Side-chain swaps in a minibinder against an Actinomyces Mce-associated protein

The surface that the binder covers on the Mce-associated membrane protein of Actinomyces johnsonii spans helices, strands and loops, with acidic side chains scattered among aromatic and aliphatic ones. The binder, a 69-residue miniprotein, meets it mainly through its first two helices and the loop between them. All structures and binding changes described here are computed from predicted interfaces, not measured.

Target sequence: MKDSGAAESATANASGSEAPVTEDSLSDSKTSYTVASIPDDLDVQQTQVLKAYVAYDRATWEAYRDMKGTTKVESVTTGDQYQAFKKVYDERAAAGQHVEGEASTSISSVQLNPDGLSSTMTVCADETKVRLVARDGAEVSSDDLGHTISLVVSLIRNQDGWVVNSSSVEGVDQC

Starting binder sequence: MSEEEEIKEILEKLRKKISKSRRAINLDSPKNAEFFAKLASKKYPELKGKFKKYLKKFKRRYYRRKRRR

This is the structural model for those sequences.
Amino acid sequence: MKDSGAAESATANASGSEAPVTEDSLSDSKTSYTVASIPDDLDVQQTQVLKAYVAYDRATWEAYRDMKGTTKVESVTTGDQYQAFKKVYDERAAAGQHVEGEASTSISSVQLNPDGLSSTMTVCADETKVRLVARDGAEVSSDDLGHTISLVVSLIRNQDGWVVNSSSVEGVDQC
Amino acid sequence: MSEEEEIKEILEKLRKKISKSRRAINLDSPKNAEFFAKLASKKYPELKGKFKKYLKKFKRRYYRRKRRR
């Protein structure tokens, strides 16, 4: 226990001792954002990809909660995924809407492509406790609230690290 | 309104219905357009041919636009 942990921590401190990631360390109770599960045995680069996705996911959650701008999302998102975020953000800003409730994310895989410049994640977005509300506090979500959404997320590596580039829906209410 | 615009509007309503909470789903991507066309075809089987036609046109425009840019 301590010996294997010490070997992993002490010997790999230059590269692997920073921020061992756990579900709790990635979650944020202040914004009711939960990472419910992550894969076991991620290597260093897979861990960086995971952190980049969670940074993106938290940033978009925060932006939709407070509707105070898009700046935090701009640094963690690019390409088609940024455009998708902005479209929804602008629609909600025009309607005077924001999100409330609890966001939960489960990550089932982190795969590095052989080129070392792109990666793919599989995630489940649990939106069953998320509400879309108007400025006066009235819920405007439809009767179709409570979805879980299976996603395949694409990230790309740039000179500053990993950023989310696109995502594809693989299923609804199947995870 | 053209047939293409009507079909796109149906797909946008489904996208908004599913992603209403916090996830941004890009209907302007080929994989997502295909997912929502499949979902819409289950809900409106009489329009299945029109969704398939829309998806072919969309993919052609999408890949042509990527090459020009």

Each mutant is compared with the parent sequence, meaning the best-ranked design up to that point.

The first mutant combines Ile18Arg, Arg23Glu and Asn32Tyr. Binder Ile18 rests against target Ile149 and Val172, Arg23 forms a salt bridge with target Asp57, and Asn32 hydrogen-bonds to the target backbone at Ser167 and Val169. The mutant ranks far worse, with no reliable placement on the target. Charging a hydrophobic contact and reversing a paired charge are both plausible causes.

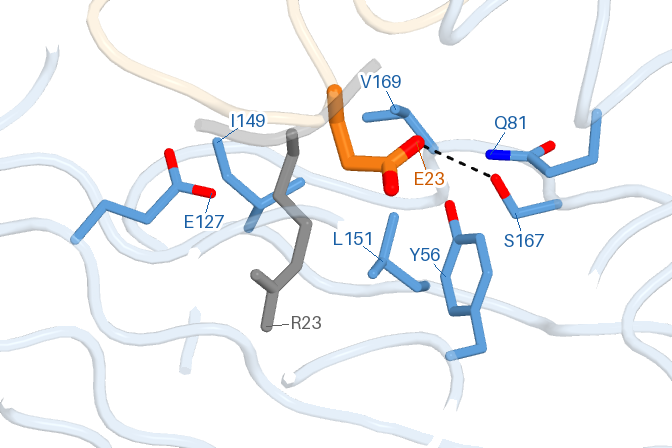
Arg23Glu near target Tyr56, Glu127 and Leu151, with the old side chain gray, the new one orange and target residues blue, as in all close-ups. In every panel, a dashed line is a polar contact in that particular model; the text counts only contacts that most of the models share.

Arg23His comes with Ile25Val. Besides pairing with Asp57, binder Arg23 touches target Thr105, Ala125 and Leu151, while Ile25 lies against Val169. The pair is predicted to improve binding and becomes the parent sequence. His23 keeps Leu151 and hydrogen-bonds to Ser167, Val25 keeps Val169, and neighbouring Arg22 gains a salt bridge with target Glu127. A more compact residue at 23 may let Arg22 settle, though neither swap is tested alone.

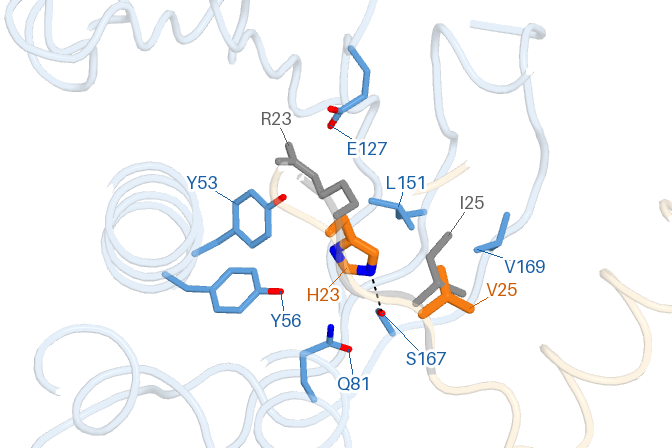
Arg23His and Ile25Val near target Glu127, Leu151, Ser167 and Val169.

Ser21Gln and Asn32Met replace two hydrogen-bonding residues: Ser21 bonds to target Glu127 and, through its backbone, Arg92, while Asn32 bonds to the strand at Ser167 and Val169. The result ranks far worse, and its binding mode is uncertain. Glutamine may be too long for the serine's site, and methionine cannot reproduce asparagine's polar contacts.

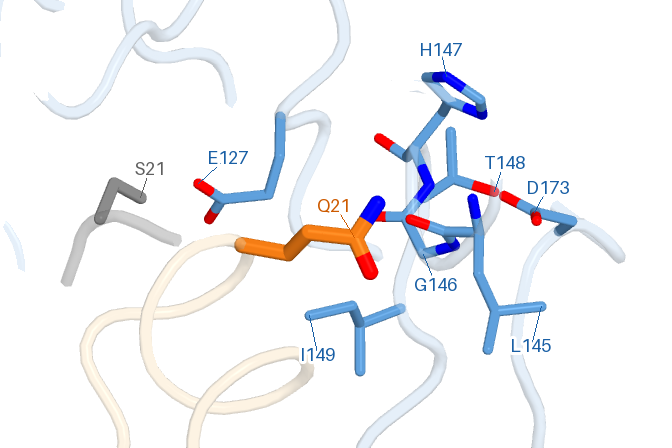
Ser21Gln with target Glu127, His147 and Ile149.

Ile18Lys and Ala24Arg alter the binder's contacts with target Ile149 and Val172, and with Gln81, Ala84 and Val88, respectively. Together they are predicted to impair binding greatly, leaving no dependable model of the complex. Both put long, charged side chains against largely nonpolar surface, so either could be responsible.

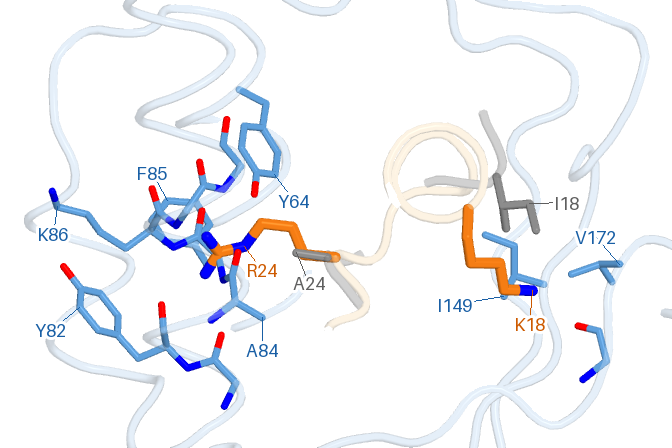
Ala24Arg and Ile18Lys with target Ala84, Val88, Ile149 and Val172.

Ser21Ala removes the hydroxyl beside target Glu127, and the accompanying Val25Ile restores the original residue against Val169. This mutant ranks worse. Ala21 touches target Trp61 and Tyr64 but no longer bonds to Glu127, and binder Arg22 loses contact with Thr60. Since Ile25 still meets Val169, the missing hydroxyl is the likelier cause, though it is not isolated.

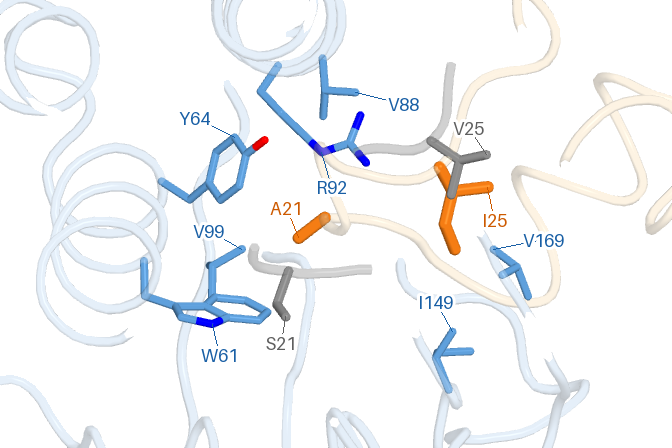
Ser21Ala and Val25Ile with target Trp61, Tyr64 and Val169.

Glu12Asp, Phe35Met and Leu39Gln change both helices. Binder Glu12 pairs with target Lys87 but lies near the like-charged Glu91, Phe35 covers the strand from Val169 to Val172, and Leu39 has no persistent contact. The combination ranks better, and all three swaps are carried forward. The binder shifts: Asp12 has no lasting partner, Met35 retains Val169 and Glu170, and Gln39 reaches Gln174 and hydrogen-bonds to the Val172 backbone. Binder Lys17 also gains contacts with Leu145, His147 and Val172. The new polar anchor at 39 may help, but the credit cannot be divided.

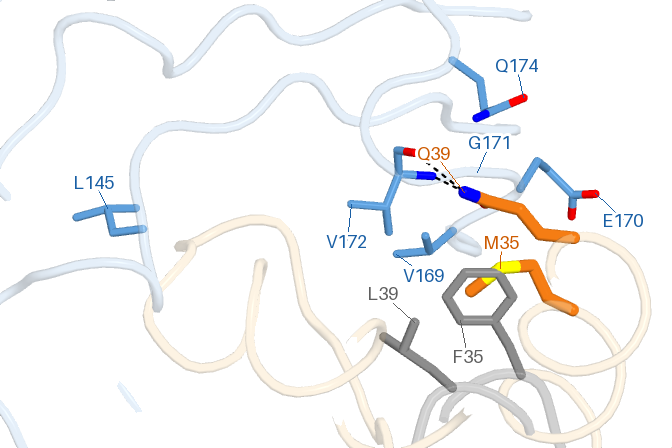
Phe35Met and Leu39Gln beside target Val169, Glu170, Val172 and Gln174.

Met35Gln, made alone, replaces the side chain lying against target Val169 and Glu170. It is predicted to improve binding and joins the parent sequence. Gln35 touches only Glu170, while binder Phe36 now meets Val169, Gly171 and Val172. A polar amide probably suits the acidic neighbour and leaves the hydrophobic patch to the adjacent ring.

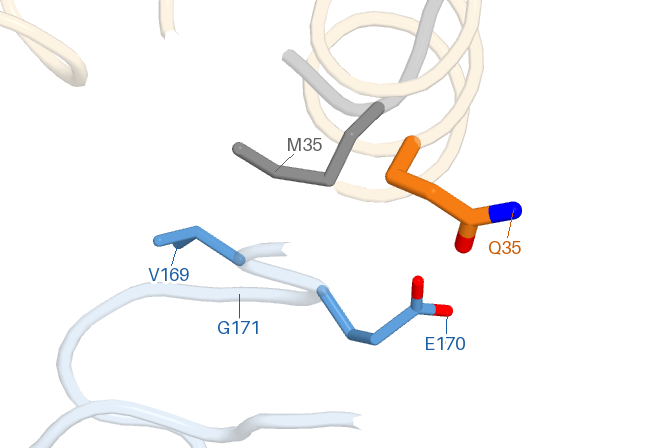
Met35Gln beside target Val169, Glu170 and Gly171.

Lys17Asp and Gln35Lys both change charge. Binder Lys17 forms a salt bridge with target Asp173 and leans on His147 and Val172, and Gln35 touches Glu170. The mutant ranks far worse and cannot be positioned with confidence. Aspartate facing Asp173 should be repelled, which makes it the stronger suspect, but Lys35 is not cleared.

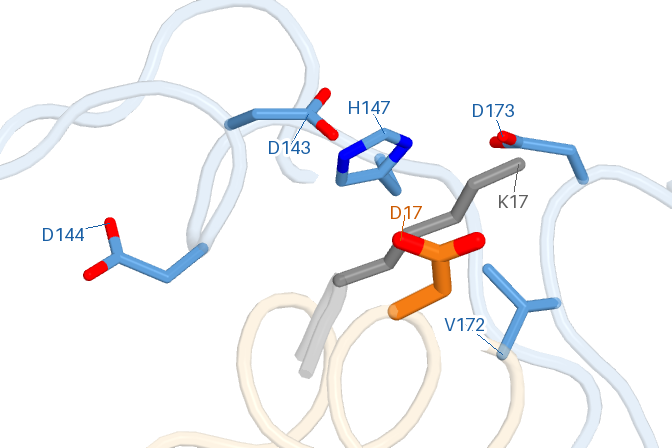
Lys17Asp near target Asp143, Asp144, His147 and Asp173.

Ser21Gly strips away the side chain that hydrogen-bonds to target Glu127. This single swap is predicted to impair binding severely. Gly21 makes a backbone bond to Arg92, but the binder moves and its Lys17 loses Leu145, His147 and Val172. The serine probably holds the loop in register, a task for which flexible glycine is poorly suited.

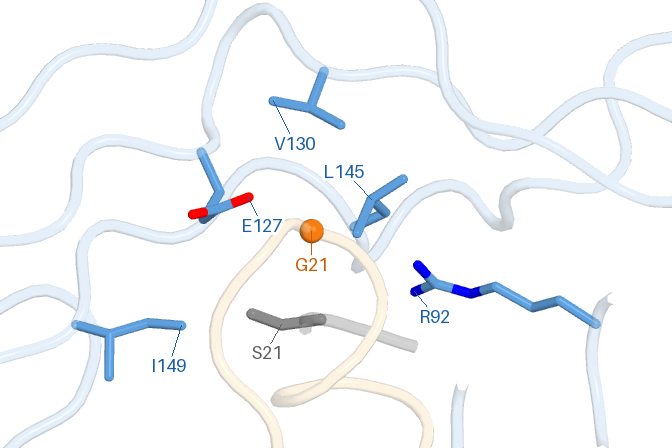
Ser21Gly with target Arg92, Glu127 and Val130.

In the mutant carrying Lys17Arg, Val25Thr and Asn32Gly, the outgoing residues pair with target Asp173, contact Ala84 and graze Val169, respectively. It ranks far worse, without a trustworthy binding geometry. The contacts single out no cause: arginine keeps the charge but changes its shape, threonine adds polarity, and glycine may weaken the second helix.

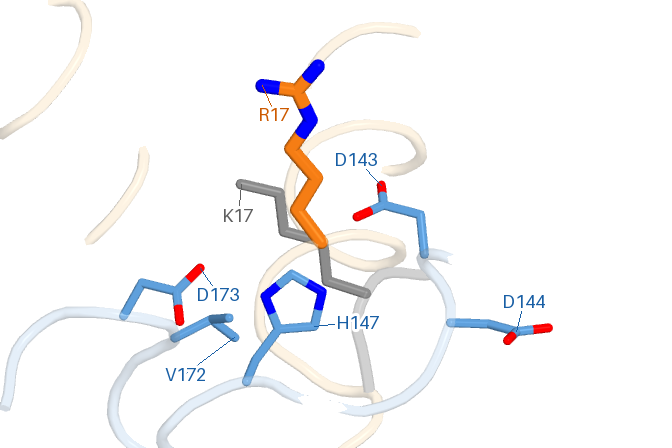
Lys17Arg near target Asp144, His147, Val172 and Asp173.

Lys20Glu is paired with Gln35Phe. Binder Lys20 lies along target Leu132 and Ser141, bonds to the Val140 backbone and forms a salt bridge with Asp144, while Gln35 meets Glu170. Predicted binding is greatly impaired. In a shifted complex, Glu20 bonds to Ser142, Phe35 again covers Val169 to Val172, and binder Lys17 and Ser19 lose their backbone bonds to Leu145 and Asp144. Reversing the charge beside Asp144 probably dislodges this segment, although the restored phenylalanine may contribute.

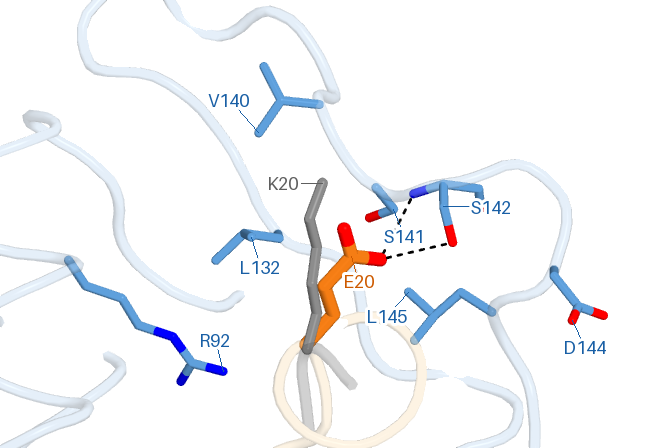
Lys20Glu with target Arg92, Ser141, Ser142 and Asp144.

Lys42Leu changes a residue of the second helix that only brushes target Gln174. The mutant ranks far worse. Leu42 makes no consistent contact, and the interface contacts do not explain so large a drop.

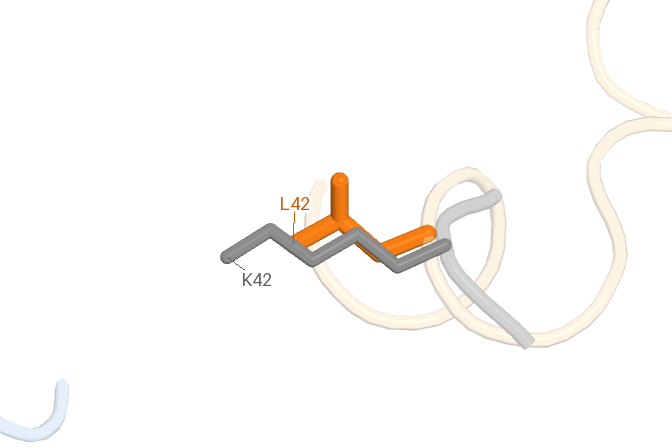
Lys42Leu, with no target residue near enough to be drawn.

Lys16Val and Phe36Asp replace a lysine at the fringe of target Asp143 and Asp144 and the ring covering Val169, Gly171 and Val172. The swaps are predicted to impair binding sharply, and no convincing complex emerges. A carboxylate on that hydrophobic patch is the more obvious liability, though valine also removes a favourable charge.

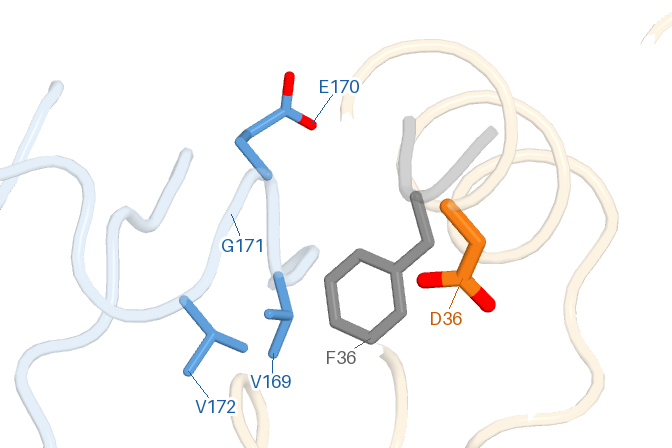
Phe36Asp against the target strand from Val169 to Val172.

Arg22Leu replaces a side chain that bridges target Asp57 and Glu127, hydrogen-bonds to Thr60 and lies against Trp61 and Tyr64. On its own, it ranks far worse. Leu22 keeps the aromatic contacts and adds Arg92 and Val99, but the salt bridges disappear, as does that between binder Lys20 and Asp144. Hydrophobic contact apparently cannot replace a positive charge between these acids.

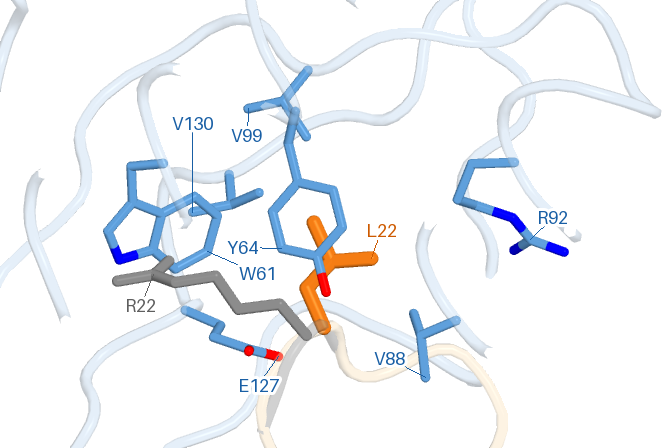
Arg22Leu among target Trp61, Tyr64, Val99 and Glu127.

Lys31Tyr alters a residue resting on target Ser168. Predicted binding is essentially unchanged, and the parent sequence is retained. Tyr31 keeps Ser168 and adds a hydrogen bond to Glu170, while binder Lys20 loses its backbone bond to Arg92. The new bond may be too exposed to add much, or may be offset by that loss.

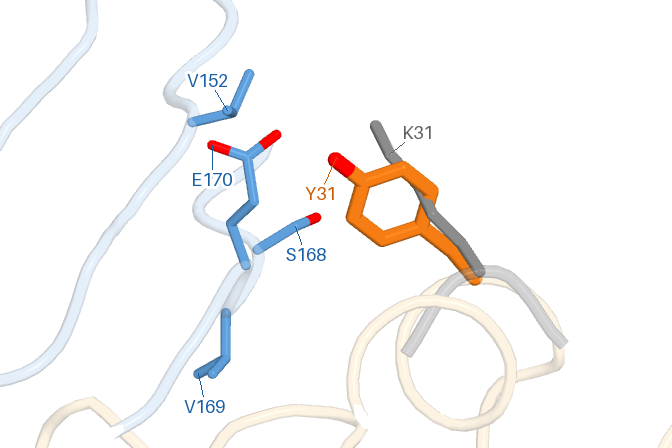
Lys31Tyr beside target Ser168, Val169 and Glu170.

Arg22Tyr and Asn26Glu replace the partner of target Asp57 and Glu127 and an asparagine that just reaches Ser167. This mutant ranks far worse, with its position on the target unresolved. Tyrosine, like leucine, cannot neutralize the acids, and the glutamate adds negative charge near an already acidic surface.

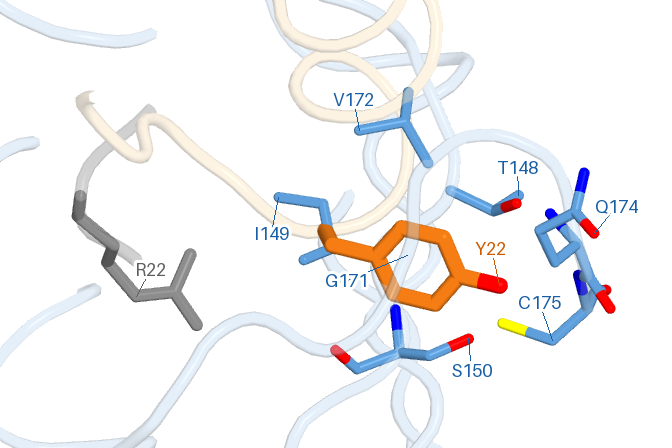
Arg22Tyr with target Thr148, Ile149 and Val172.

Ser19Ile, Ser21Val and Phe36Tyr are made together. Binder Ser19 shares a backbone hydrogen bond with target Asp144, Ser21 bonds to Glu127, and Phe36 covers Val169, Gly171 and Val172. The set is predicted to impair binding greatly, and no arrangement is well supported. Valine lacks the serine hydroxyl, as alanine and glycine do, but a branched residue at 19 or a hydroxyl on the ring could also interfere.

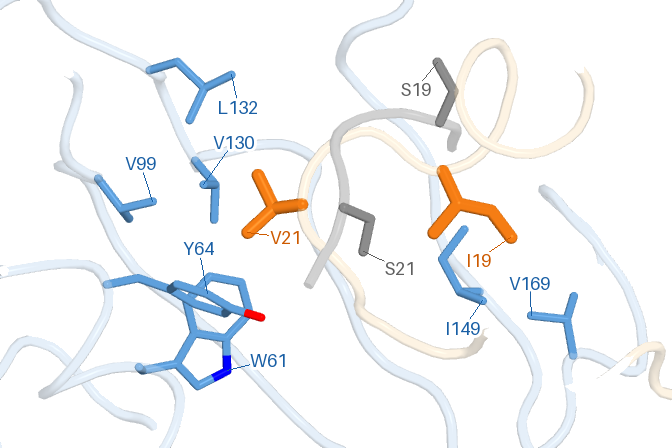
Ser21Val and Ser19Ile with target Trp61, Tyr64, Val130 and Leu132.

The best design overall is the parent sequence established by Met35Gln. It differs from the start by Glu12Asp, Arg23His, Ile25Val, Phe35Gln and Leu39Gln, ranks far better, and has a confidently predicted interface.

Final binder sequence: MSEEEEIKEILDKLRKKISKSRHAVNLDSPKNAEQFAKQASKKYPELKGKFKKYLKKFKRRYYRRKRRR

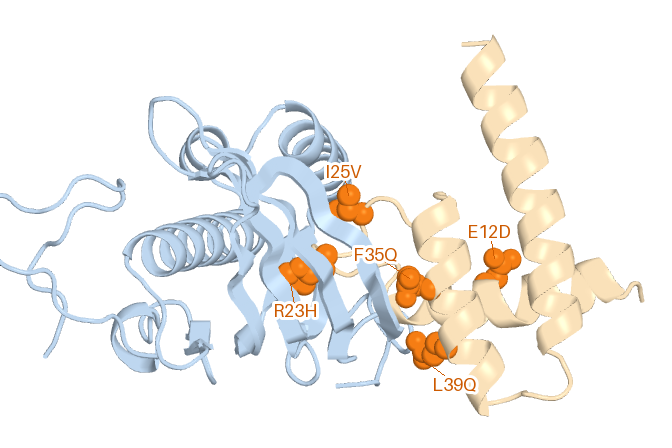
The final complex, with the target pale blue, the binder pale orange and side chains that differ from the start as orange spheres.

The predictions favor a binder whose loop answers the target's acids. Single swaps support arginine at 22, between target Asp57 and Glu127, and serine at 21, bonded to Glu127. Lysines at 17 and 20 pair with Asp173 and Asp144, and hydrophobic Ile18 and Phe36 cover target Ile149, Val169 and Val172, although these positions are tested only in combination. Around this core, the predictions prefer neutral, polar glutamine at 35 beside Glu170. His23 against Leu151, Val25 against Ala84 and Gln39 at the Val172 backbone each belong to a favourable group of swaps. Position 31 accepts lysine or tyrosine, whereas Lys42 is best kept, for reasons the contacts do not reveal. The changes to avoid, on this computed evidence, are acidic residues facing the target's acids, charges on its hydrophobic patch, and loss of the serine hydroxyl or arginine charge that appear to fix the loop.